User: How does this starting nanobody sit on its target, the cobalamin biosynthesis protein CbiX from Betaproteobacteria?

Target: MTDHAIVLFAHGSRDPLWRAPMEAVAARIAAQQPRRPVACAYLELCAPALPEAVAQLVAQGARQVTVVPMFLGTGKHAREDLPVLVQQLRTAHTGVQFNVQTAIGEDPRMTALMAEIACESSPS

Starting nanobody: QLQLVESGGGLVQAGGSLRLSCTASGSVSGWGWFRQGPGKEREFVAYIIVTGGITYYADSVKGRFTISRDNAKNTLYLQMNSLKSEDTAVYYCAAFEGTVYRFNVWGKGTRVTVSS

Predicted complex (target, then binder):
């Protein structure tokens, strides 16, 4: 088991189907990198919250955790809530290194892919 | 403890079809198929996520293989059509449970041999 885990962090929703895209990304990572643990975590409205997801990963041996904000942009919650949560995680898990990526929607590769998809003429 | 049992492997000629089954002894969050050909590393084939029913296929099998499930029987299927010699492998069912996405439960495998 690798000790470098990934957490896909998103806003959350009471609707379980809202989570499906996040879970699809997690499953694709797991299929491509079978030794890498991946969890989905949510700011609110559904479980697990970020601290719970991280605790599960650390209990399974994670020593490095990369948090991937699954946002199109960096809104108020990402600017204000996420840094506080991550600092709390660093304090709670002093032997674990935490890295936080820029929001996935702000990556130029995602911009290019979204533009390409938006312009596709898909056959039915 | 969650267990997975594969069946349906065998010998088939190139161009033929075969259907694999995997029965789970308990709940899974997602499951799929991997394969290991002679002298090769184990590779991903296809998976399905229980929530939303999302499927994903390796490029090498897309359009030829179809993953599906029967929730009542707690059974996963892999329909393999237009088989090629390079599909020869031991096929493994694998699953994950709970909230950590890591395929940590594996079957013993079922052998598929595609003769040219």
């Amino acid at each position: 088991m690798t000790d470098h885990a990934i957490v896909l962090f998103a806003h959350g929703s009471r609707d379980p189907l809202w989570r499906a895209p996040m879970e699809a990304v997690a499953a694709r990572i797991a299929a491509q990198q079978p030794r890498r643990p991946v969890a989905c975590a949510y700011l609110e409205l559904c479980a697990p919250a970020l601290p719970e997801a991280v605790a599960q990963l650390v209990a399974q041996g994670a020593r490095q955790v990369t948090v991937v904000p699954m946002f199109l942009g960096t809104g108020k919650h990402a600017r204000e809530d996420l840094p506080v949560l991550v600092q709390q995680l660093r304090t709670a898990h002093t032997g674990v290194q935490f890295n936080v990526q820029t929001a996935i929607g702000e990556d130029p590769r995602m911009t290019a892919l979204m533009a390409e998809i938006a312009c596709e003429s898909s056959p039915s | 403890q969650l267990q997975l049992v594969e069946s349906g492997g065998g010998l088939v000629q190139a161009g033929g079809s075969l259907r694999l089954s995997c029965t789970a002894s308990g709940s899974v969050s997602g499951w799929g198929w991997f394969r290991q050909g002679p002298g090769k590393e184990r590779e991903f084939v296809a998976y399905i996520i229980v929530t939303g029913g999302i499927t994903y296929y390796a490029d090498s099998v897309k359009g030829r293989f179809t993953i599906s499930r029967d929730n009542a029987k707690n059974t996963l299927y892999l329909q393999m059509n237009s088989l090629k010699s390079e599909d020869t492998a031991v096929y493994y069912c694998a699953a994950f449970e709970g909230t950590v996405y890591r395929f940590n439960v594996w079957g013993k495998g079922t052998r598929v041999t595609v003769s040219s």

Model: It lies along a target helix running through Ala20, Glu23, Ala24, Ala27, Arg28 and Ala31, covering it with Phe44, Tyr47, Ile49, Thr51, Ile54 and Tyr56. In the binder's CDR3 loop, Tyr101 and Phe103 meet the same helix, and Tyr101 hydrogen-bonds, backbone to backbone, with Val38 in a target strand. Thr99, Val100 and Arg102 reach another target helix around Gln56 and Gln60.

Numbering is sequential along each chain, without an antibody scheme. The structures are models, so every effect on binding is computed rather than measured.

User: What does mutating the binder's phenylalanine 103 to tryptophan do?

Model: Predicted affinity falls. Phe103 rests against target Ala30 and Ala31, whereas tryptophan keeps only Ala30, and binder Val100 loses target Pro37. The larger ring may shift the loop.

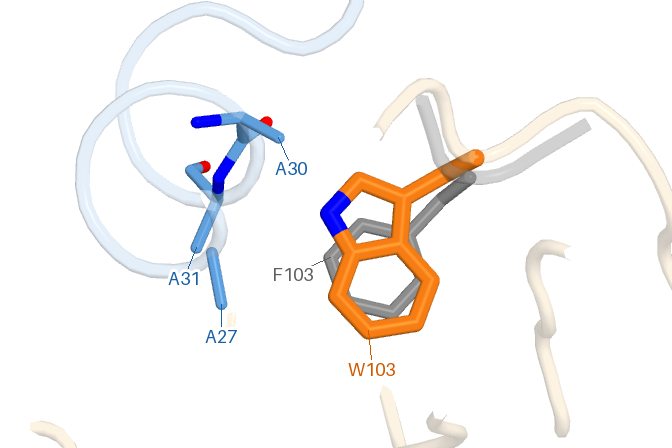
Phenylalanine 103 (gray) to tryptophan (orange), with target Ala27, Ala30 and Ala31 in blue. Dashes in these pictures mark polar contacts in a single prediction; the discussion ignores those that don't recur across predictions.

User: What about isoleucine 49 to leucine with tyrosine 101 to arginine?

Model: That design ranks lower. In the parent, meaning the best design so far, both residues touch target Ala27, and Tyr101 also meets Glu23, Ala26 and Val38. The variant cannot be placed reliably, so its contacts offer no explanation.

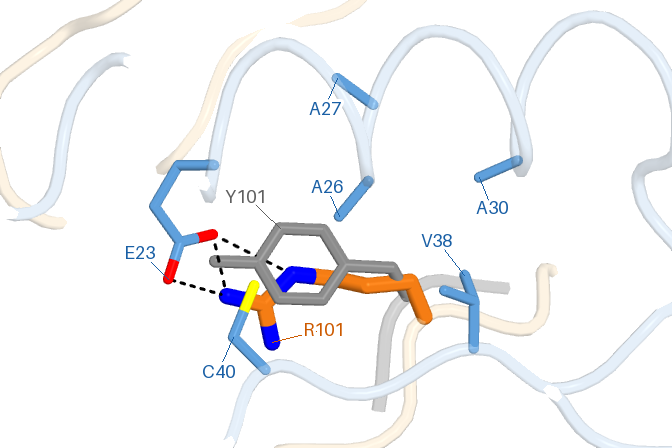
Tyrosine 101 to arginine, near target Glu23, Ala27 and Val38.

User: And tyrosine 47 to phenylalanine with tyrosine 101 to aspartate?

Model: The predicted loss is large, and the pose is uncertain. Phenylalanine lacks the hydroxyl that lets Tyr47 hydrogen-bond to the target backbone at Ala24 and Arg28, while aspartate replaces a packing ring with a charge. Either could contribute.

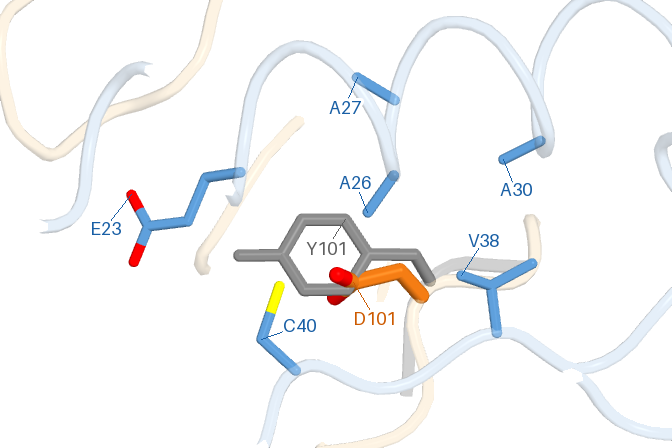
Tyrosine 101 to aspartate, with target Glu23, Ala26 and Val38.

User: How does valine 100 to tryptophan fare?

Model: It ranks far lower. Val100 nestles among target Pro37, Leu57 and Gln60. No dependable pose emerges for tryptophan, which may be too bulky for that space.

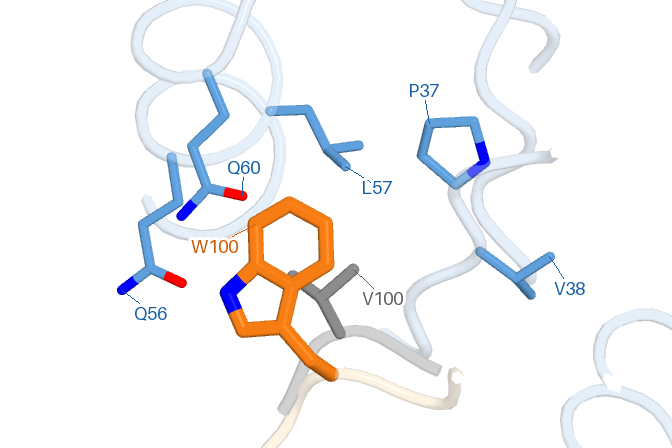
Valine 100 to tryptophan, beside target Pro37, Leu57 and Gln60.

User: What about tyrosine 101 to aspartate alone?

Model: Predicted affinity falls steeply, even with binder Tyr47 intact. The new contacts are unresolved, but a short carboxylate probably cannot cover target Ala26, Ala27 and Val38 as the ring does, and Glu23 may repel it.

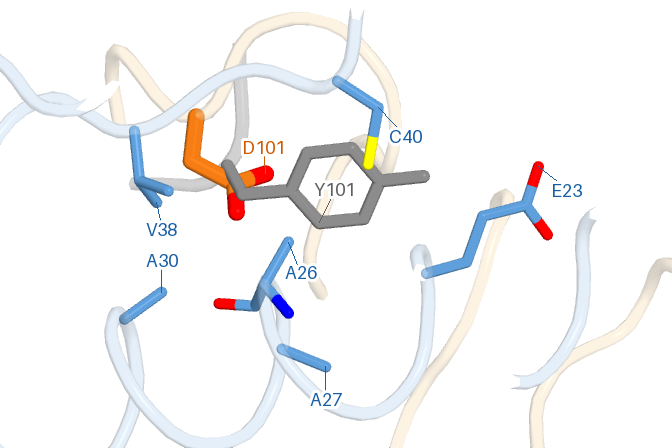
Tyrosine 101 to aspartate, alongside target Glu23, Ala27 and Val38.

User: Suppose valine 100 goes to aspartate and tyrosine 101 to arginine?

Model: This design is predicted to bind much more weakly, with no trustworthy placement. Both parent residues lie against largely nonpolar target surface, where stripping water from charged groups is likely to be costly.

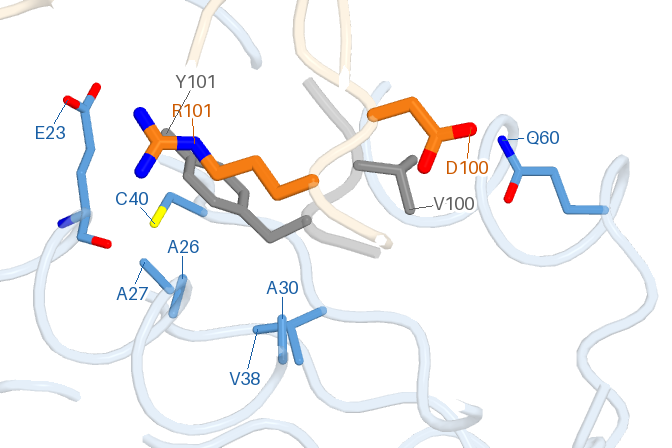
Valine 100 to aspartate and tyrosine 101 to arginine, overlaid on the parent's pose near target Glu23, Val38 and Gln60.

User: And valine 100 to isoleucine with tyrosine 101 to proline?

Model: It also ranks far lower, without a clear pose. Proline removes the aromatic ring and the backbone NH, which could disrupt pairing with target Val38. Isoleucine's own effect cannot be separated.

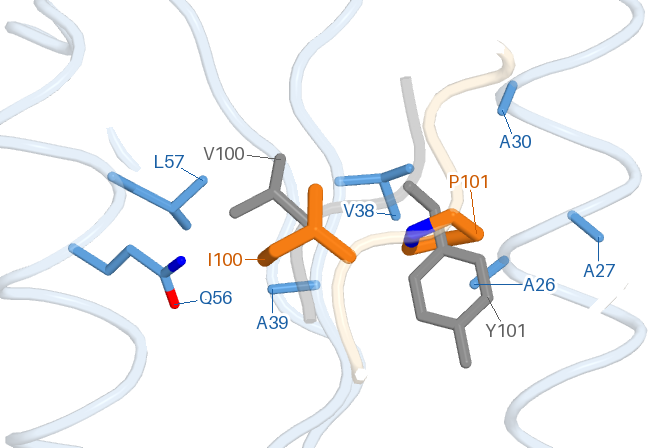
Valine 100 to isoleucine and tyrosine 101 to proline, with target Ala27, Val38 and Leu57.

User: What does tyrosine 56 to aspartate do?

Model: Predicted affinity rises, and this design becomes the parent. Tyr56 leans on target Arg28, whereas Asp56 forms a salt bridge with it, suggesting that opposite charge suits this spot better than a ring. Binder Phe34 and Trp106 also gain target Pro34, and binder Arg102 gains target Arg35, although Tyr47 loses its hydrogen bonds to the target backbone.

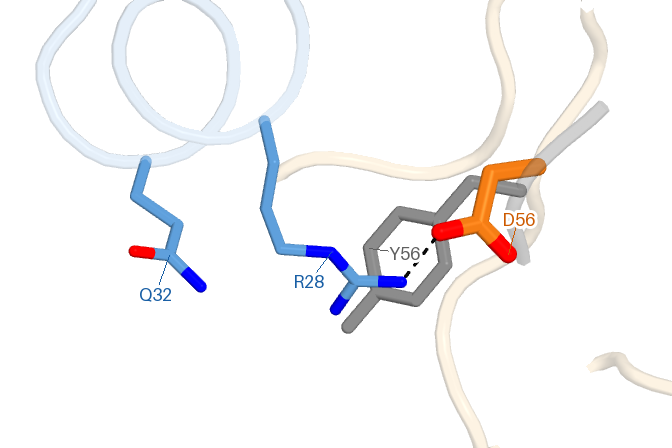
Tyrosine 56 to aspartate, beside target Arg28 and Gln32.

User: On that parent, what about tyrosine 101 to arginine?

Model: It brings a large predicted loss. Arginine keeps the backbone bond to target Val38 and adds a salt bridge with Glu23, but gives up Ala27. Other contacts shift too, including binder Tyr47 leaving target Ala31. The charge pair apparently cannot make up for the altered packing.

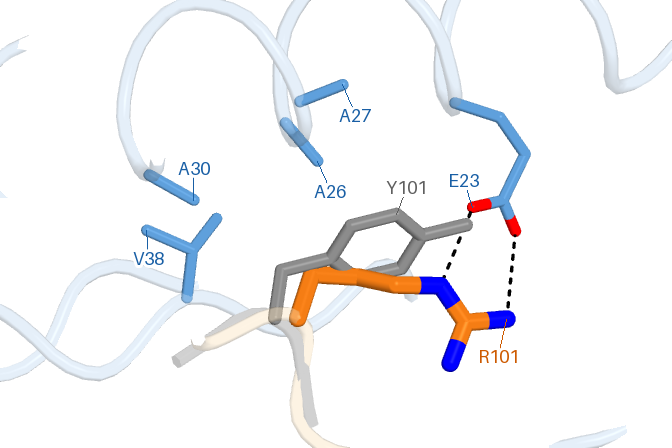
Tyrosine 101 to arginine, among target Glu23, Ala26, Ala27 and Val38.

User: What if tyrosine 47 and tyrosine 101 both go to methionine?

Model: Predicted affinity is about unchanged, so the parent stays. Met47 preserves contact with target Ala27 and Ala31. Met101 loses target Glu23 and Ala27 but retains Ala26, Val38 and the backbone bond. Flexible nonpolar chains seem able to stand in for these rings, at least together.

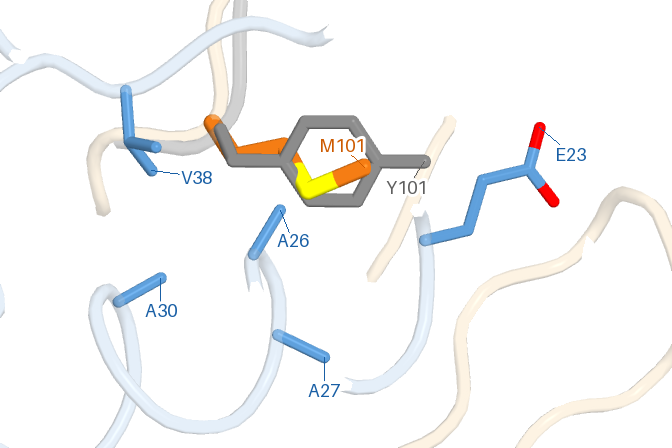
Tyrosine 101 to methionine, near target Ala26, Ala27 and Val38.

User: How about arginine 102 to leucine with asparagine 104 to serine?

Model: The design ranks about level and is not carried forward. Leu102 loses arginine's hydrogen bond to the target Arg35 backbone, still touches Arg35, Arg36 and Pro37, and adds Met1, perhaps an even trade. Neither residue at binder position 104 holds a lasting target contact.

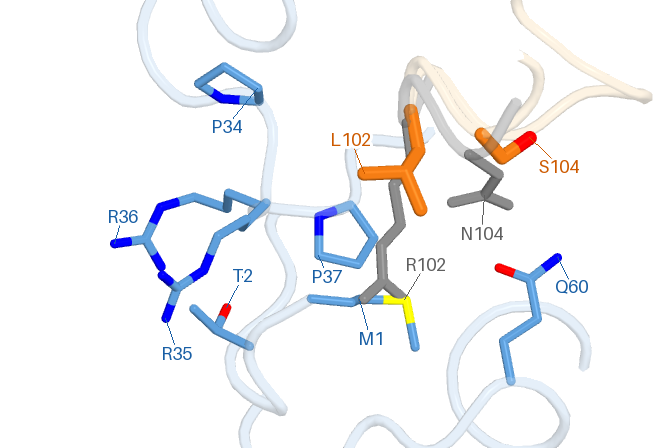
Arginine 102 to leucine and asparagine 104 to serine, with target Met1, Arg35, Arg36 and Pro37.

User: And threonine 99 to isoleucine with tyrosine 101 to phenylalanine?

Model: This pair is predicted to bind more tightly, and both mutations enter the parent. Ile99 exchanges a hydrogen bond to target Gln56 for packing against Pro48, Glu52 and Gln56. Phe101 keeps tyrosine's contacts, so the hydroxyl looks dispensable. Binder Tyr47 and Thr51 gain hydrogen bonds to target Ala24 and Glu23 respectively, while packing at target Pro34 and Arg35 is lost. The gain cannot be assigned to either mutation alone.

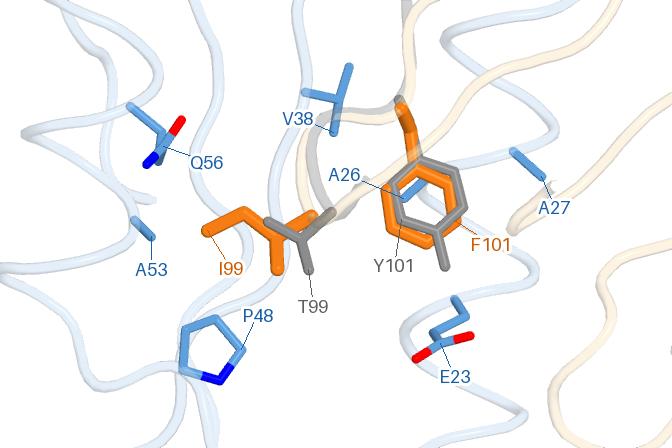
Threonine 99 to isoleucine and tyrosine 101 to phenylalanine, near target Ala27, Val38, Pro48 and Gln56.

User: What comes of glycine 52 to asparagine with arginine 102 to leucine?

Model: A predicted gain, making this the parent. Gly52 only grazes target Leu17, whereas Asn52 hydrogen-bonds to target Glu23, taking over from binder Thr51. Leu102 gives up a hydrogen bond to target Gln60, keeps Pro37 and adds Met1 and Arg35. The earlier pair containing Leu102 ranks level, which hints that Asn52 matters, but the parents differ.

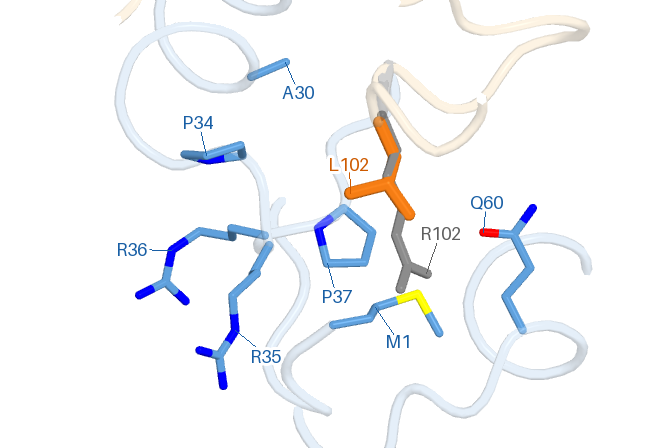
Arginine 102 to leucine, beside target Met1, Arg35, Pro37 and Gln60.

User: How does tyrosine 47 to lysine compare?

Model: It ranks far lower. Tyr47 covers target Ala27, Arg28 and Ala31 and hydrogen-bonds to the backbone at Ala24 and Arg28, while lysine retains only Ala27. Since methionine appears tolerated here, reduced packing and a positive charge near target Arg28 are plausible causes.

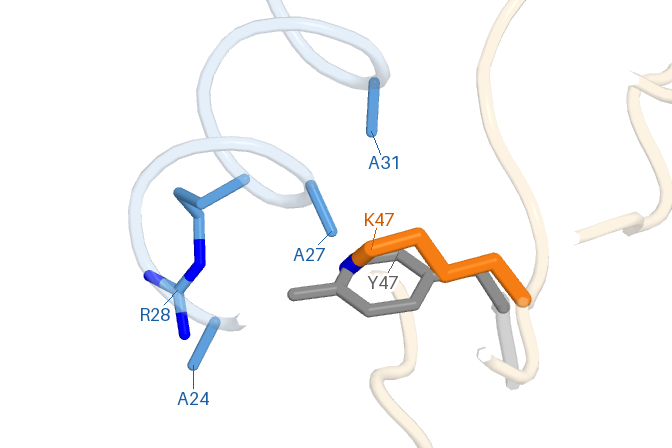
Tyrosine 47 to lysine, with target Ala24, Ala27, Arg28 and Ala31.

User: What about isoleucine 99 to glutamine with leucine 102 to asparagine?

Model: Predicted affinity falls sharply. Gln99 still touches target Pro48 and swaps packing against Gln56 for a hydrogen bond. Asn102 keeps target Pro37 but loses Met1 and Arg35. Reduced nonpolar coverage may be responsible, though each mutation's share is unknown.

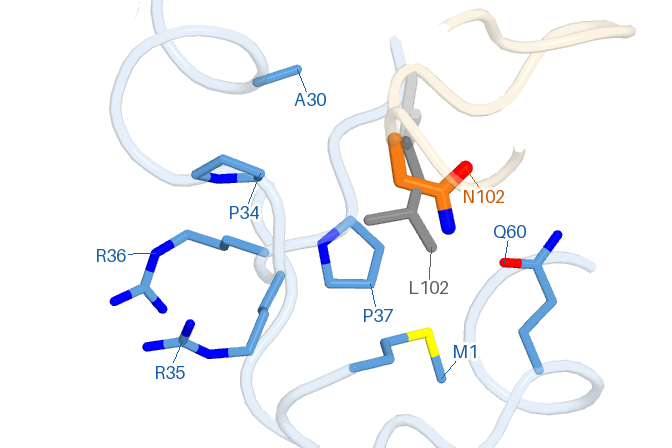
Leucine 102 to asparagine, near target Met1, Arg35 and Pro37.

User: And valine 100 to aspartate with phenylalanine 101 to asparagine?

Model: That design is predicted to bind far more weakly, and its placement is unclear. Short polar side chains probably cannot replace the parent's packing against target Pro37, Leu57, Ala26 and Val38.

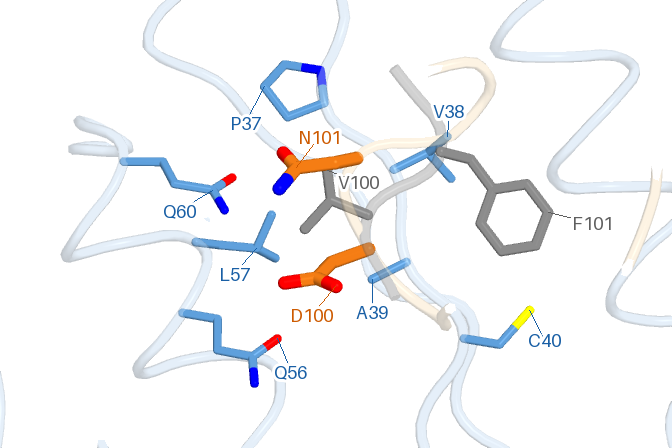
Valine 100 to aspartate and phenylalanine 101 to asparagine, with target Pro37, Val38 and Leu57.

User: Which design ranks highest overall, and what does this target want?

Model: The highest-ranking design is: QLQLVESGGGLVQAGGSLRLSCTASGSVSGWGWFRQGPGKEREFVAYIIVTNGITDYADSVKGRFTISRDNAKNTLYLQMNSLKSEDTAVYYCAAFEGIVFLFNVWGKGTRVTVSS

It carries Asn52, Asp56, Ile99, Phe101 and Leu102, ranks far above the start and has a confidently modelled interface.

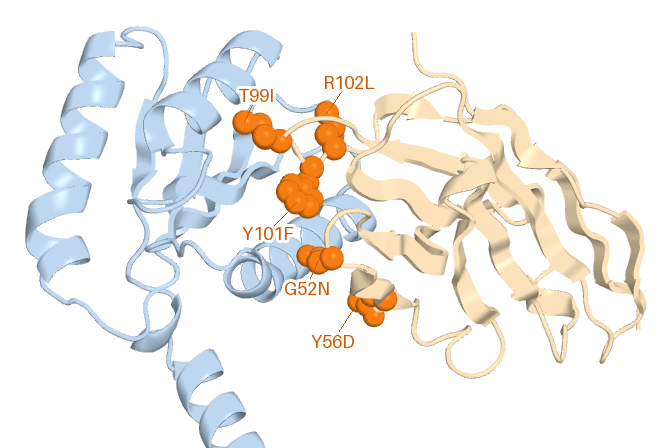
The whole final complex, with the target pale blue, the binder pale orange and side chains that differ from the start as orange spheres.

The predictions favor nonpolar coverage of the target's alanine-rich helix and neighboring strand. On the binder, that means Tyr47, Phe103 rather than tryptophan, and an uncharged, largely hydrophobic residue at 101 whose backbone pairs with target Val38. Compact Val100, flanked by Ile99 and Leu102, extends the patch, though the evidence for those flanking residues comes from paired mutations.

Polar groups are favored where they meet the helix's charged side chains: Asp56 with target Arg28 and, less certainly, Asn52 with target Glu23. The predictions disfavor lysine at 47, tryptophan at 100 and either charge at 101. They also weigh against combinations that put aspartate at 100, proline or asparagine at 101, or polar amides at both 99 and 102.